Mutating a nanobody against a bacterial esterase

Target esterase sequence: MPHVENDGVKIYYDSYGEGVPIVFLHPFSTNGGIWYFQTFPFAQTNHVIVIDHRGHGRSDKPATGYSIMEHADDVVAVLDALKVDRAVFVGNSIGGMIAMQLNLDHPQRVIGNLILSSGTGLGEGMPPEAGAAFQNDYIGAFGGLLEGAVSARSKRERPEILAVMKAHFSVPSNFPKHVFDAATADPNGVFAWNIKDRLSSIQAPTLVVAGEEDLATTVANNQLLADNIPGAELRVIKDVGHFYQLERPSEFNELLRGFVARVAREASLVS

Starting nanobody, numbered sequentially along the chain: QVQLVESGGGLVQPGRSLRLSCAASGYISFILFEAWYRQAPGKQRELVASIVPGSLLKYADSVKGRFTISRDNGKNTVYLQMNSLKPEDTAVYYCNVNGKNYWGQGTQVTVSS

In silico complex, binder last:
């Protein structure tokens, strides 16, 4: 029931609350559950929309079609099904890429963007050497990437974060290997998608947020976004890695609440 | 722009050690592969050592047991510790991030008595 079909692919979404719409877009290999600490608190004051990307969670997992553009089209299909005209987009990692692509394809649907720990692509896809490592020991290689993605403080104080993240990509019903293979090989997918030269076309208010200790998408990755998106602000967060919404949920929620209030006010002031 | 700067090369006698450093600056999206390559005069560039996520390390057969690749995350720097150097290790050493995407300028290592 909480699915929309886009080009034969069923996309799962959750919808809660009323008010200014906020769309949450999860990182690669996870699902909408990554927004656990945001969903309920924000549903008290906002229309919260949480999407499982194609290939993830409760959405269909086609054999092909994992470009960032296809992901962005899925989001639009969800908005249309909910009769939501415009929303604030909150995207983590690939979710940030999806939000940026949506800004290029459907700027009229965007109130504002919070881009968390993201970037614009490697330009040429998965390096063959990294691909070989993932084929040889998928769980070990992905687990190693996540070790560099969580801050030292969070690893010490919140050891459950790594366990939770590992569970997401270790469960085939959530994220099967064929999706990893197809998405990383897609010429416009998570590792190849690159809009560096089109970032200046993103006009909606944008806040870029980076974890100081994020080795998956570095401060430099996020600085490039902030430098090239007109009017964008960069916020670098101490003692945080790739998953600010999990590592420091209260602080992230305060930042997000302030951003949503600001961009909602700006949108109300424009006839 | 990404800039990779190698340092630590030089002229050394056989049997000695050198430590190469590669410092990365600028905009890099996803670090999935870091490596040291070398190119001797008239030869093709060859992989010396690499790191991929999950601590999967690879070494060329000619350097196994003598060379060690490592990363200092706090300094965003990749190292190549080269012990028991031989004349055949003489080459320009290049660091690389993510295969074809980002290369350094290279640092000369010369091993001769």
């Amino acid at each position: 029931m909480p699915h929309v079909e886009n080009d034969g692919v069923k996309i799962y979404y959750d919808s809660y609350g009323e008010g200014v719409p906020i769309v949450f877009l999860h990182p690669f290999s996870t699902n909408g559950g990554i927004w656990y600490f945001q969903t309920f608190p924000f549903a008290q004051t906002n229309h919260v929309i949480v999407i499982d990307h194609r290939g993830h969670g409760r959405s269909d997992k086609p054999a092909t079609g994992y470009s960032i553009m296809e992901h962005a089209d899925d989001v639009v299909a969800v908005l249309d099904a909910l009769k939501v005209d415009r929303a604030v987009f909150v995207g983590n990692s690939i979710g940030g890429m999806i939000a940026m692509q949506l800004n290029l394809d459907h700027p009229q649907r965007v109130i504002g963007n919070l881009i968390l720990s993201s970037g614009t692509g490697l330009g040429e896809g998965m390096p063959p050497e990294a691909g070989a490592a993932f084929q040889n020991d998928y769980i070990g290689a992905f687990g190693g990437l996540l070790e560099g993605a969580v801050s030292a403080r969070s690893k010490r104080e919140r050891p459950e974060i790594l366990a939770v993240m590992k569970a997401h990509f270790s469960v085939p019903s959530n994220f099967p290997k064929h999706v990893f293979d197809a998405a990383t090989a897609d010429p416009n997918g998570v590792f190849a998608w690159n809009i560096k030269d089109r970032l200046s076309s993103i006009q909606a208010p944008t806040l870029v947020v980076a974890g100081e200790e994020d080795l998956a998408t570095t401060v430099a990755n996020n600085q490039l976004l902030a430098d090239n998106i007109p009017g964008a602000e960069l916020r670098v967060i101490k003692d945080v890695g790739h998953f600010y919404q999990l590592e420091r949920p209260s602080e992230f929620n305060e930042l997000l609440r302030g951003f949503v209030a600001r961009v909602a006010r700006e949108a109300s002031l424009v006839s | 722009q990404v800039q990779l700067v190698e340092s630590g090369g030089g002229l050394v006698q056989p049997g000695r050690s050198l430590r190469l450093s590669c410092a990365a600056s600028g905009y890099i999206s996803f670090i999935l592969f870091e490596a040291w390559y070398r190119q001797a005069p008239g030869k093709q560039r060859e992989l010396v050592a690499s790191i991929v996520p999950g601590s999967l390390l690879k070494y060329a057969d000619s350097v196994k047991g003598r060379f060690t690749i490592s990363r200092d995350n706090g300094k965003n720097t990749v190292y190549l510790q080269m012990n028991s150097l031989k004349p055949e290790d003489t080459a320009v050493y290049y660091c690389n991030v993510n295969g074809k995407n980002y290369w350094g300028q290279g640092t000369q290592v010369t091993v001769s008595s």

Every structure and outcome here is a computational prediction, not a laboratory measurement.

1. With G54R, the binder is predicted to perform about as well as the starting design, which remains the baseline. G54, in the binder's CDR2 loop, only brushes target G140, A141, G144 and L145, and the arginine likewise just grazes target G144 and G148. Elsewhere, target L122 gains packing from binder S29 and loses it from binder N98. The new charge finds no partner, which probably explains why so large a chemical change matters so little.

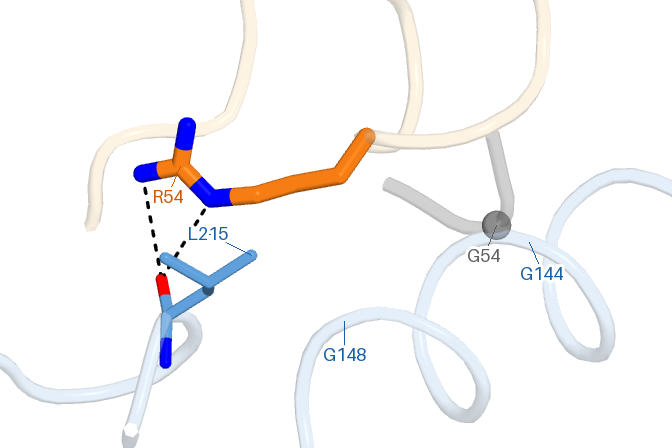
G54R near target G144, G148 and L215, with the old side chain in gray, the new one in orange and target residues in blue. Only one of the repeated predictions is pictured each time, with dashes for its possible hydrogen bonds; the discussion ignores those that don't recur across predictions.

2. Taken on its own, F30E appears to disfavor binding in the prediction. In the baseline, this CDR1 phenylalanine rests against target M97, L122 and T217. With glutamate there, the binder cannot be placed reliably, so there are no new contacts to inspect. A likely reason is that a charged group is costly to pull out of water and into the largely nonpolar surroundings that suit a ring.

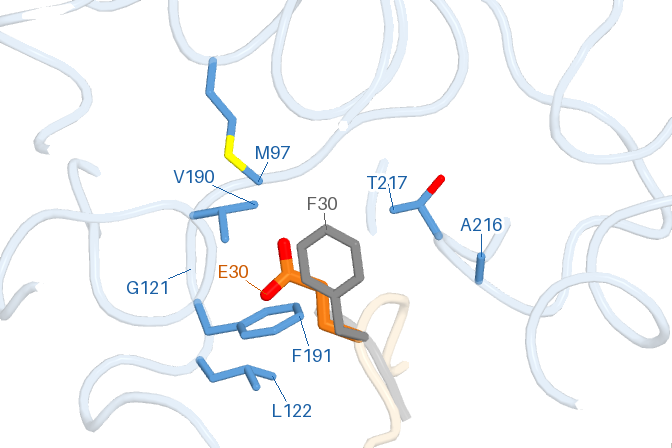
F30E overlaid on the baseline pose, with target residues including M97, L122 and T217.

3. The predicted effect of L32S on affinity is detrimental. L32, also in CDR1, lies against target P127 and F191, whereas the serine variant has no well-defined position on the target. Serine is short and polar, so it presumably cannot cover those two nonpolar rings as leucine does.

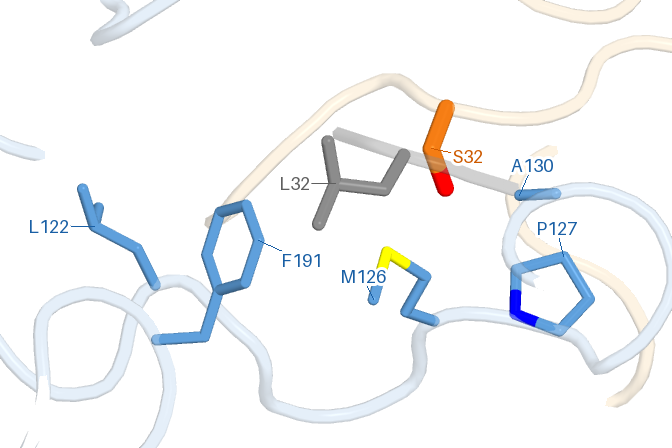
L32S beside target L122, M126, P127, A130 and F191.

4. Incorporating N98K is expected to boost affinity, and this variant becomes the baseline. The CDR3 asparagine sits against target L122 and P127, while the longer, positively charged lysine forms a salt bridge with target E124. The binder also shifts. Its Y27 leaves target Q223 and D227 to pack against N221 and hydrogen-bond to the T120 backbone, a partner that binder S29 gives up. The backbone of binder I28 gains a hydrogen bond to target T218. Charge pairing is a plausible source of the improvement, though its share cannot be separated from that of the shift.

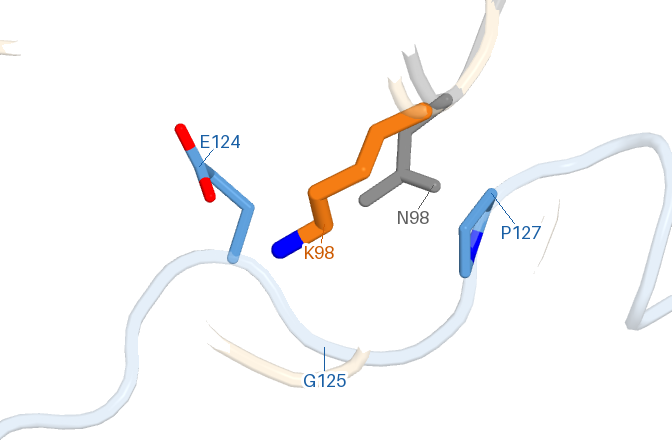
N98K with target E124, G125 and P127, the previous binder overlaid on the new pose.

5. With L56I, predicted affinity for the target is roughly maintained, and the baseline keeps its leucine. Neither side chain makes a lasting target contact from this CDR2 position, so moving the branch point probably has little to disturb. Binder P53 loses its contact with target L215, at no evident cost.

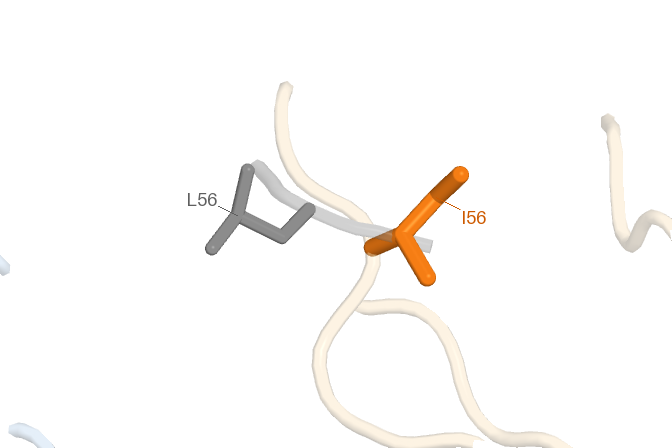
L56I, with no target residue near enough to be drawn.

6. The modelled interaction of the S29P variant loses a great deal of strength against the baseline. S29, in CDR1, touches target L122 and hydrogen-bonds to its backbone. The proline variant yields no trustworthy complex. Proline has neither a hydroxyl nor a backbone NH to donate a hydrogen bond, and its ring restricts the chain, so it may both remove the bond and distort the loop.

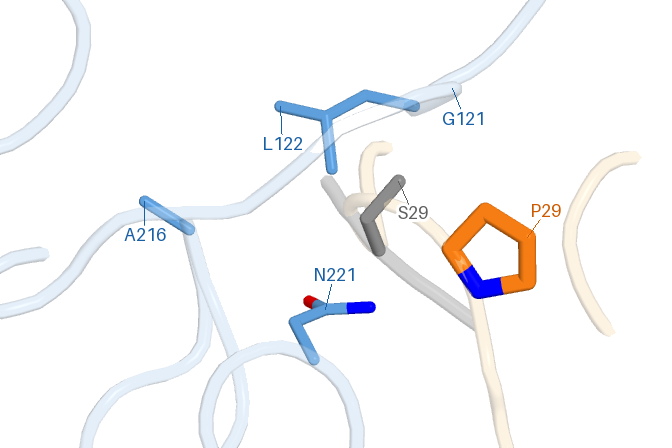
S29P among target G121, L122, A216 and N221.

7. With Y102K, the binder is predicted to underperform the baseline by a wide margin. This CDR3 tyrosine makes only glancing contact with target E124, yet the lysine variant cannot be positioned with confidence. So light a contact does not explain the loss. The ring might help support the binder's own loop, and in any case a nearby glutamate is no guarantee that a lysine will help.

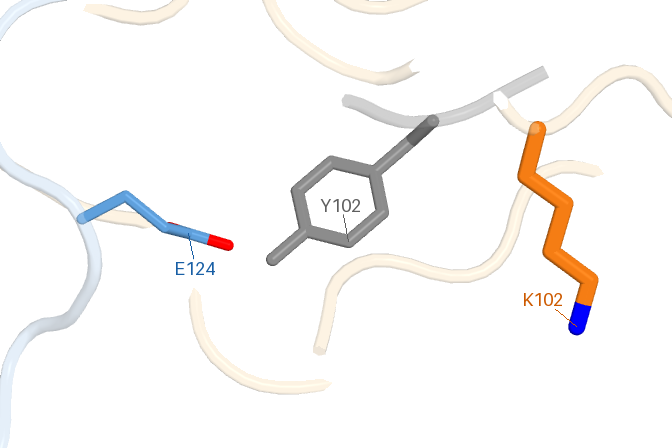
Y102K overlaid on the baseline pose, next to target E124.

8. By itself, L32Y appears to disfavor predicted binding strongly. In the current baseline, binder L32 nestles against target M126 and P127, and with tyrosine no dependable arrangement emerges. Tyrosine brings both a bulky ring and a polar hydroxyl to a nonpolar patch. This variant alone cannot tell us which feature is responsible.

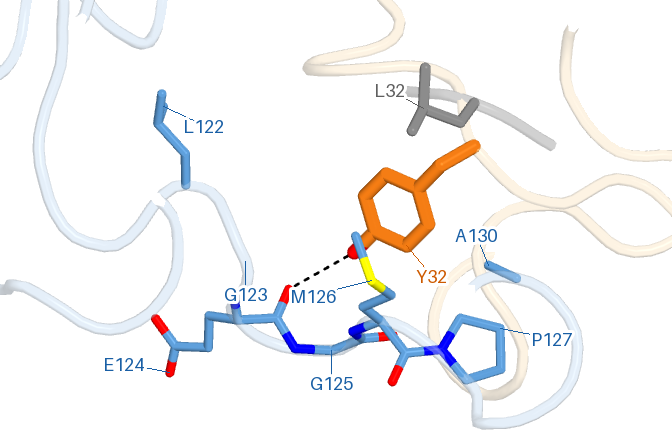
L32Y beside the target stretch from L122 to P127, along with A130.

9. The expected effect of I31T on affinity is severely detrimental. I31, in CDR1, holds target L215 through both packing and a backbone-to-backbone hydrogen bond, and the threonine variant has no convincing bound structure. Threonine keeps the same backbone groups and is similarly branched, but it is smaller and more polar. That suggests the nonpolar side chain matters, perhaps by keeping the backbone bond aligned and sheltered from water.

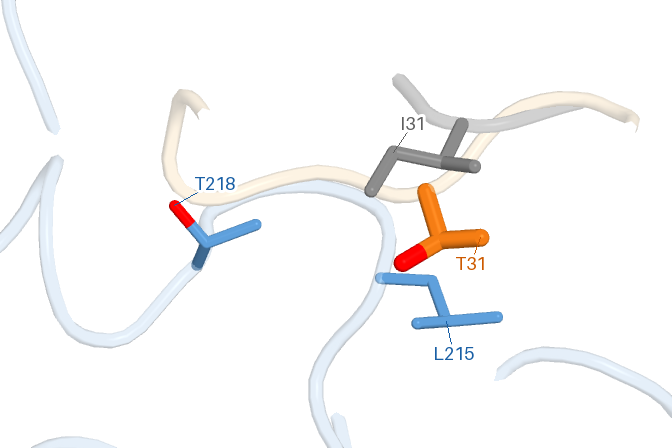
I31T overlaid on the baseline pose, with target L215 and T218.

10. Incorporating Y27L is predicted to leave affinity about the same, so tyrosine stays in the baseline. From CDR1, both side chains lie against target A220, N221 and L224. Leucine loses the tyrosine's hydrogen bond to the target T120 backbone, and the bond from the binder's I28 backbone to target N221 also disappears. Covering this helical surface therefore seems more important than making those particular bonds.

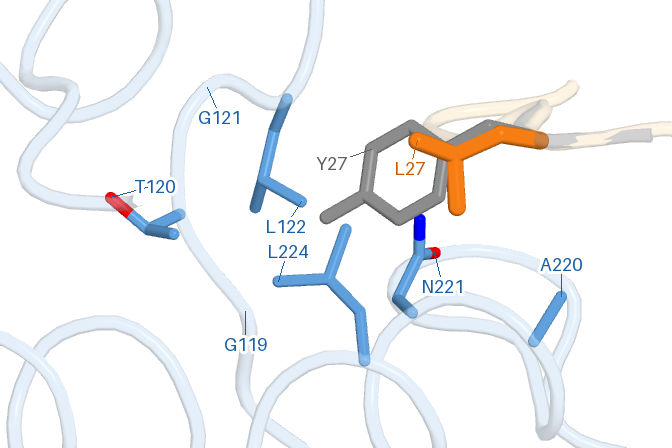
Y27L with target residues including T120, A220, N221 and L224.

11. With G26R, computed affinity for the target is much worse. G26, in CDR1, only skims target A220, and the arginine variant's placement is uncertain. The contacts offer little explanation. Glycine can adopt backbone angles that other residues find difficult, so the loop may need that freedom, or it may lack room for a long, charged side chain.

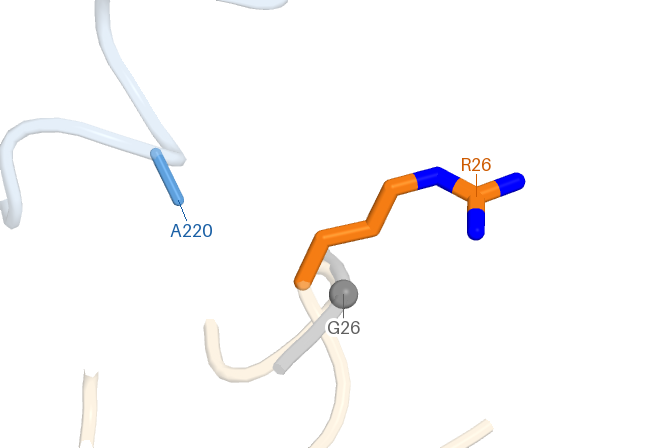
G26R next to target A220.

12. The interaction made by the F30Y variant is predicted to be far weaker than the baseline's. Binder F30 now fits against target L122, F191 and A216, while its backbone hydrogen-bonds to those of target L215 and A216. Adding just a hydroxyl leaves the binder without a reliable fit. Together with F30E, this suggests a snug, nonpolar site that tolerates polar groups poorly.

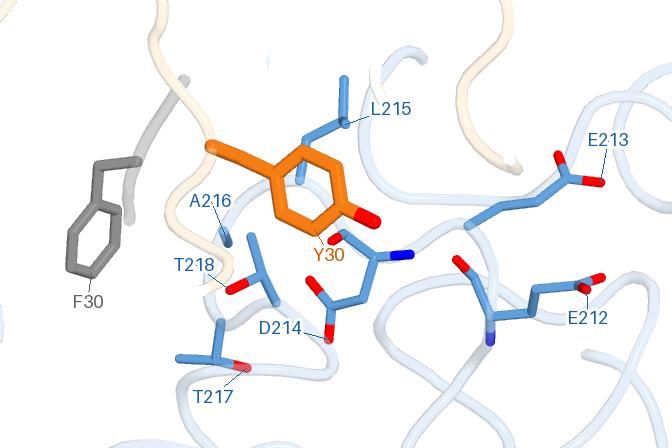
F30Y overlaid on the baseline pose, beside the target stretch from E212 to T218.

13. With G26Y, the binder is expected to fall far short of the baseline. The glycine again has only its faint contact with target A220 to lose, yet no credible complex results. Since an aromatic residue and a charged one both fare badly, bulk or lost backbone freedom is a likelier cause than charge.

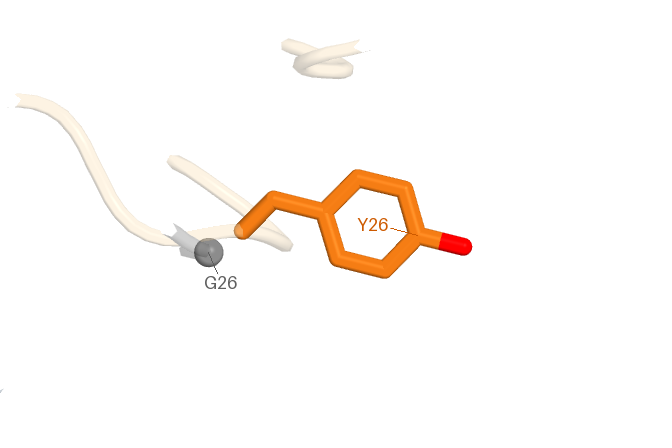
G26Y, with no target residue within drawing range.

14. Taken alone, P53L appears to favor binding in the prediction, and it joins N98K in the baseline. The CDR2 proline contacts target L215, whereas leucine reaches a nonpolar patch formed by target A130, F134, A141 and L145. Nearby, binder S55 gains a hydrogen bond to the target G144 backbone and packing against E147. CDR1 gives up a little: I28 loses its backbone bond to target N221, S29 its bond to the target L122 backbone, and F30 its packing on L122. Burying leucine against the helical patch, with the new S55 contacts, plausibly outweighs those losses.

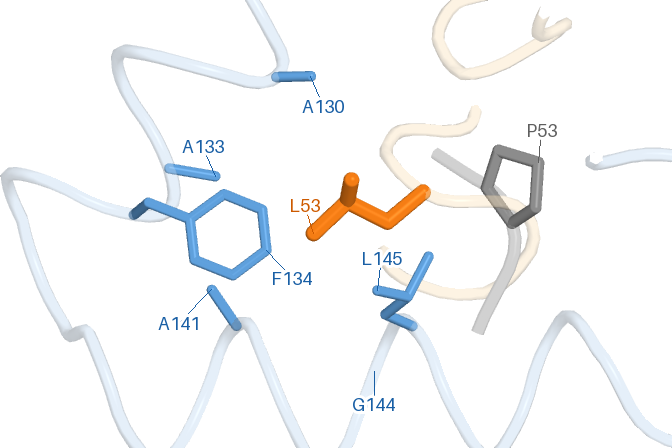
P53L with target A130, A133, F134, A141, G144 and L145, the previous binder overlaid on the new pose.

15. The predicted effect of L32F on affinity is beneficial, and the mutation is kept. Binder L32 touches target P127, A130 and F191, while phenylalanine spans target M126, P127, L145 and A216. Binder I28 recovers its bond to target N221, and binder F30 gains packing on target L122 and G125, although framework N73 loses a hydrogen bond to the target E213 backbone. Read alongside L32S and L32Y, this suggests that a ring is welcome here but a hydroxyl is not. Those variants lack P53L, however, so the comparison is imperfect.

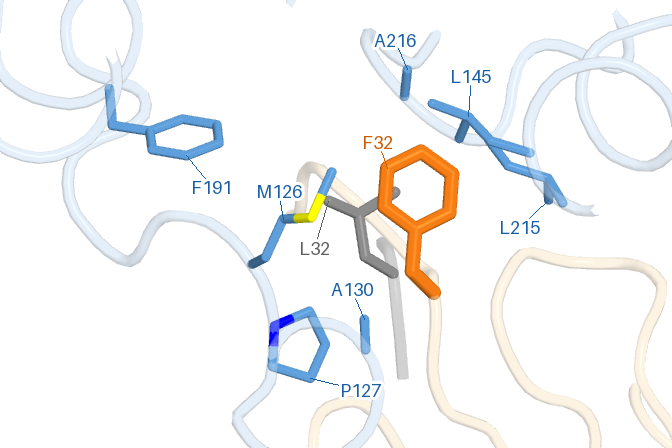
L32F among target residues including M126, P127, L145 and A216.

The best design overall is L32F+P53L+N98K, which is predicted to bind far better than the starting nanobody and has a confidently modelled interface.

Its sequence: QVQLVESGGGLVQPGRSLRLSCAASGYISFIFFEAWYRQAPGKQRELVASIVLGSLLKYADSVKGRFTISRDNGKNTVYLQMNSLKPEDTAVYYCNVKGKNYWGQGTQVTVSS

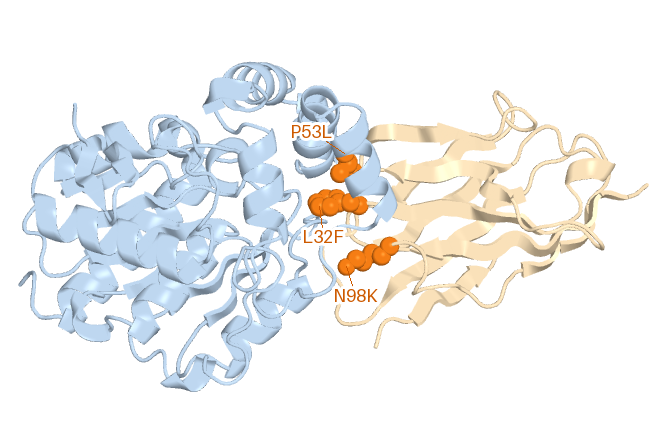
The whole final complex, with the target in pale blue, the binder in pale orange and the side chains of L32F+P53L+N98K as orange spheres.

Against this esterase, the predictions favor a largely nonpolar CDR1 at the heart of the interface. That means phenylalanine at binder position 30 against target L122, F191 and A216, isoleucine at 31 against L215, and phenylalanine at 32 against M126, P127 and L145. Backbone hydrogen bonds from binder positions 28, 30 and 31 fasten this loop to the target, and position 27 accepts either tyrosine or leucine. Beyond CDR1, the predictions favor leucine at 53 for the patch around target F134, and lysine at 98 to pair with target E124. Binder positions 54 and 56 tolerate the mutations tried. The changes they disfavor are polar or charged side chains at 30 to 32, even a tyrosine, along with bulky replacements for G26, proline at 29 and lysine in place of Y102, which hydrogen-bonds to target E124 in the final model.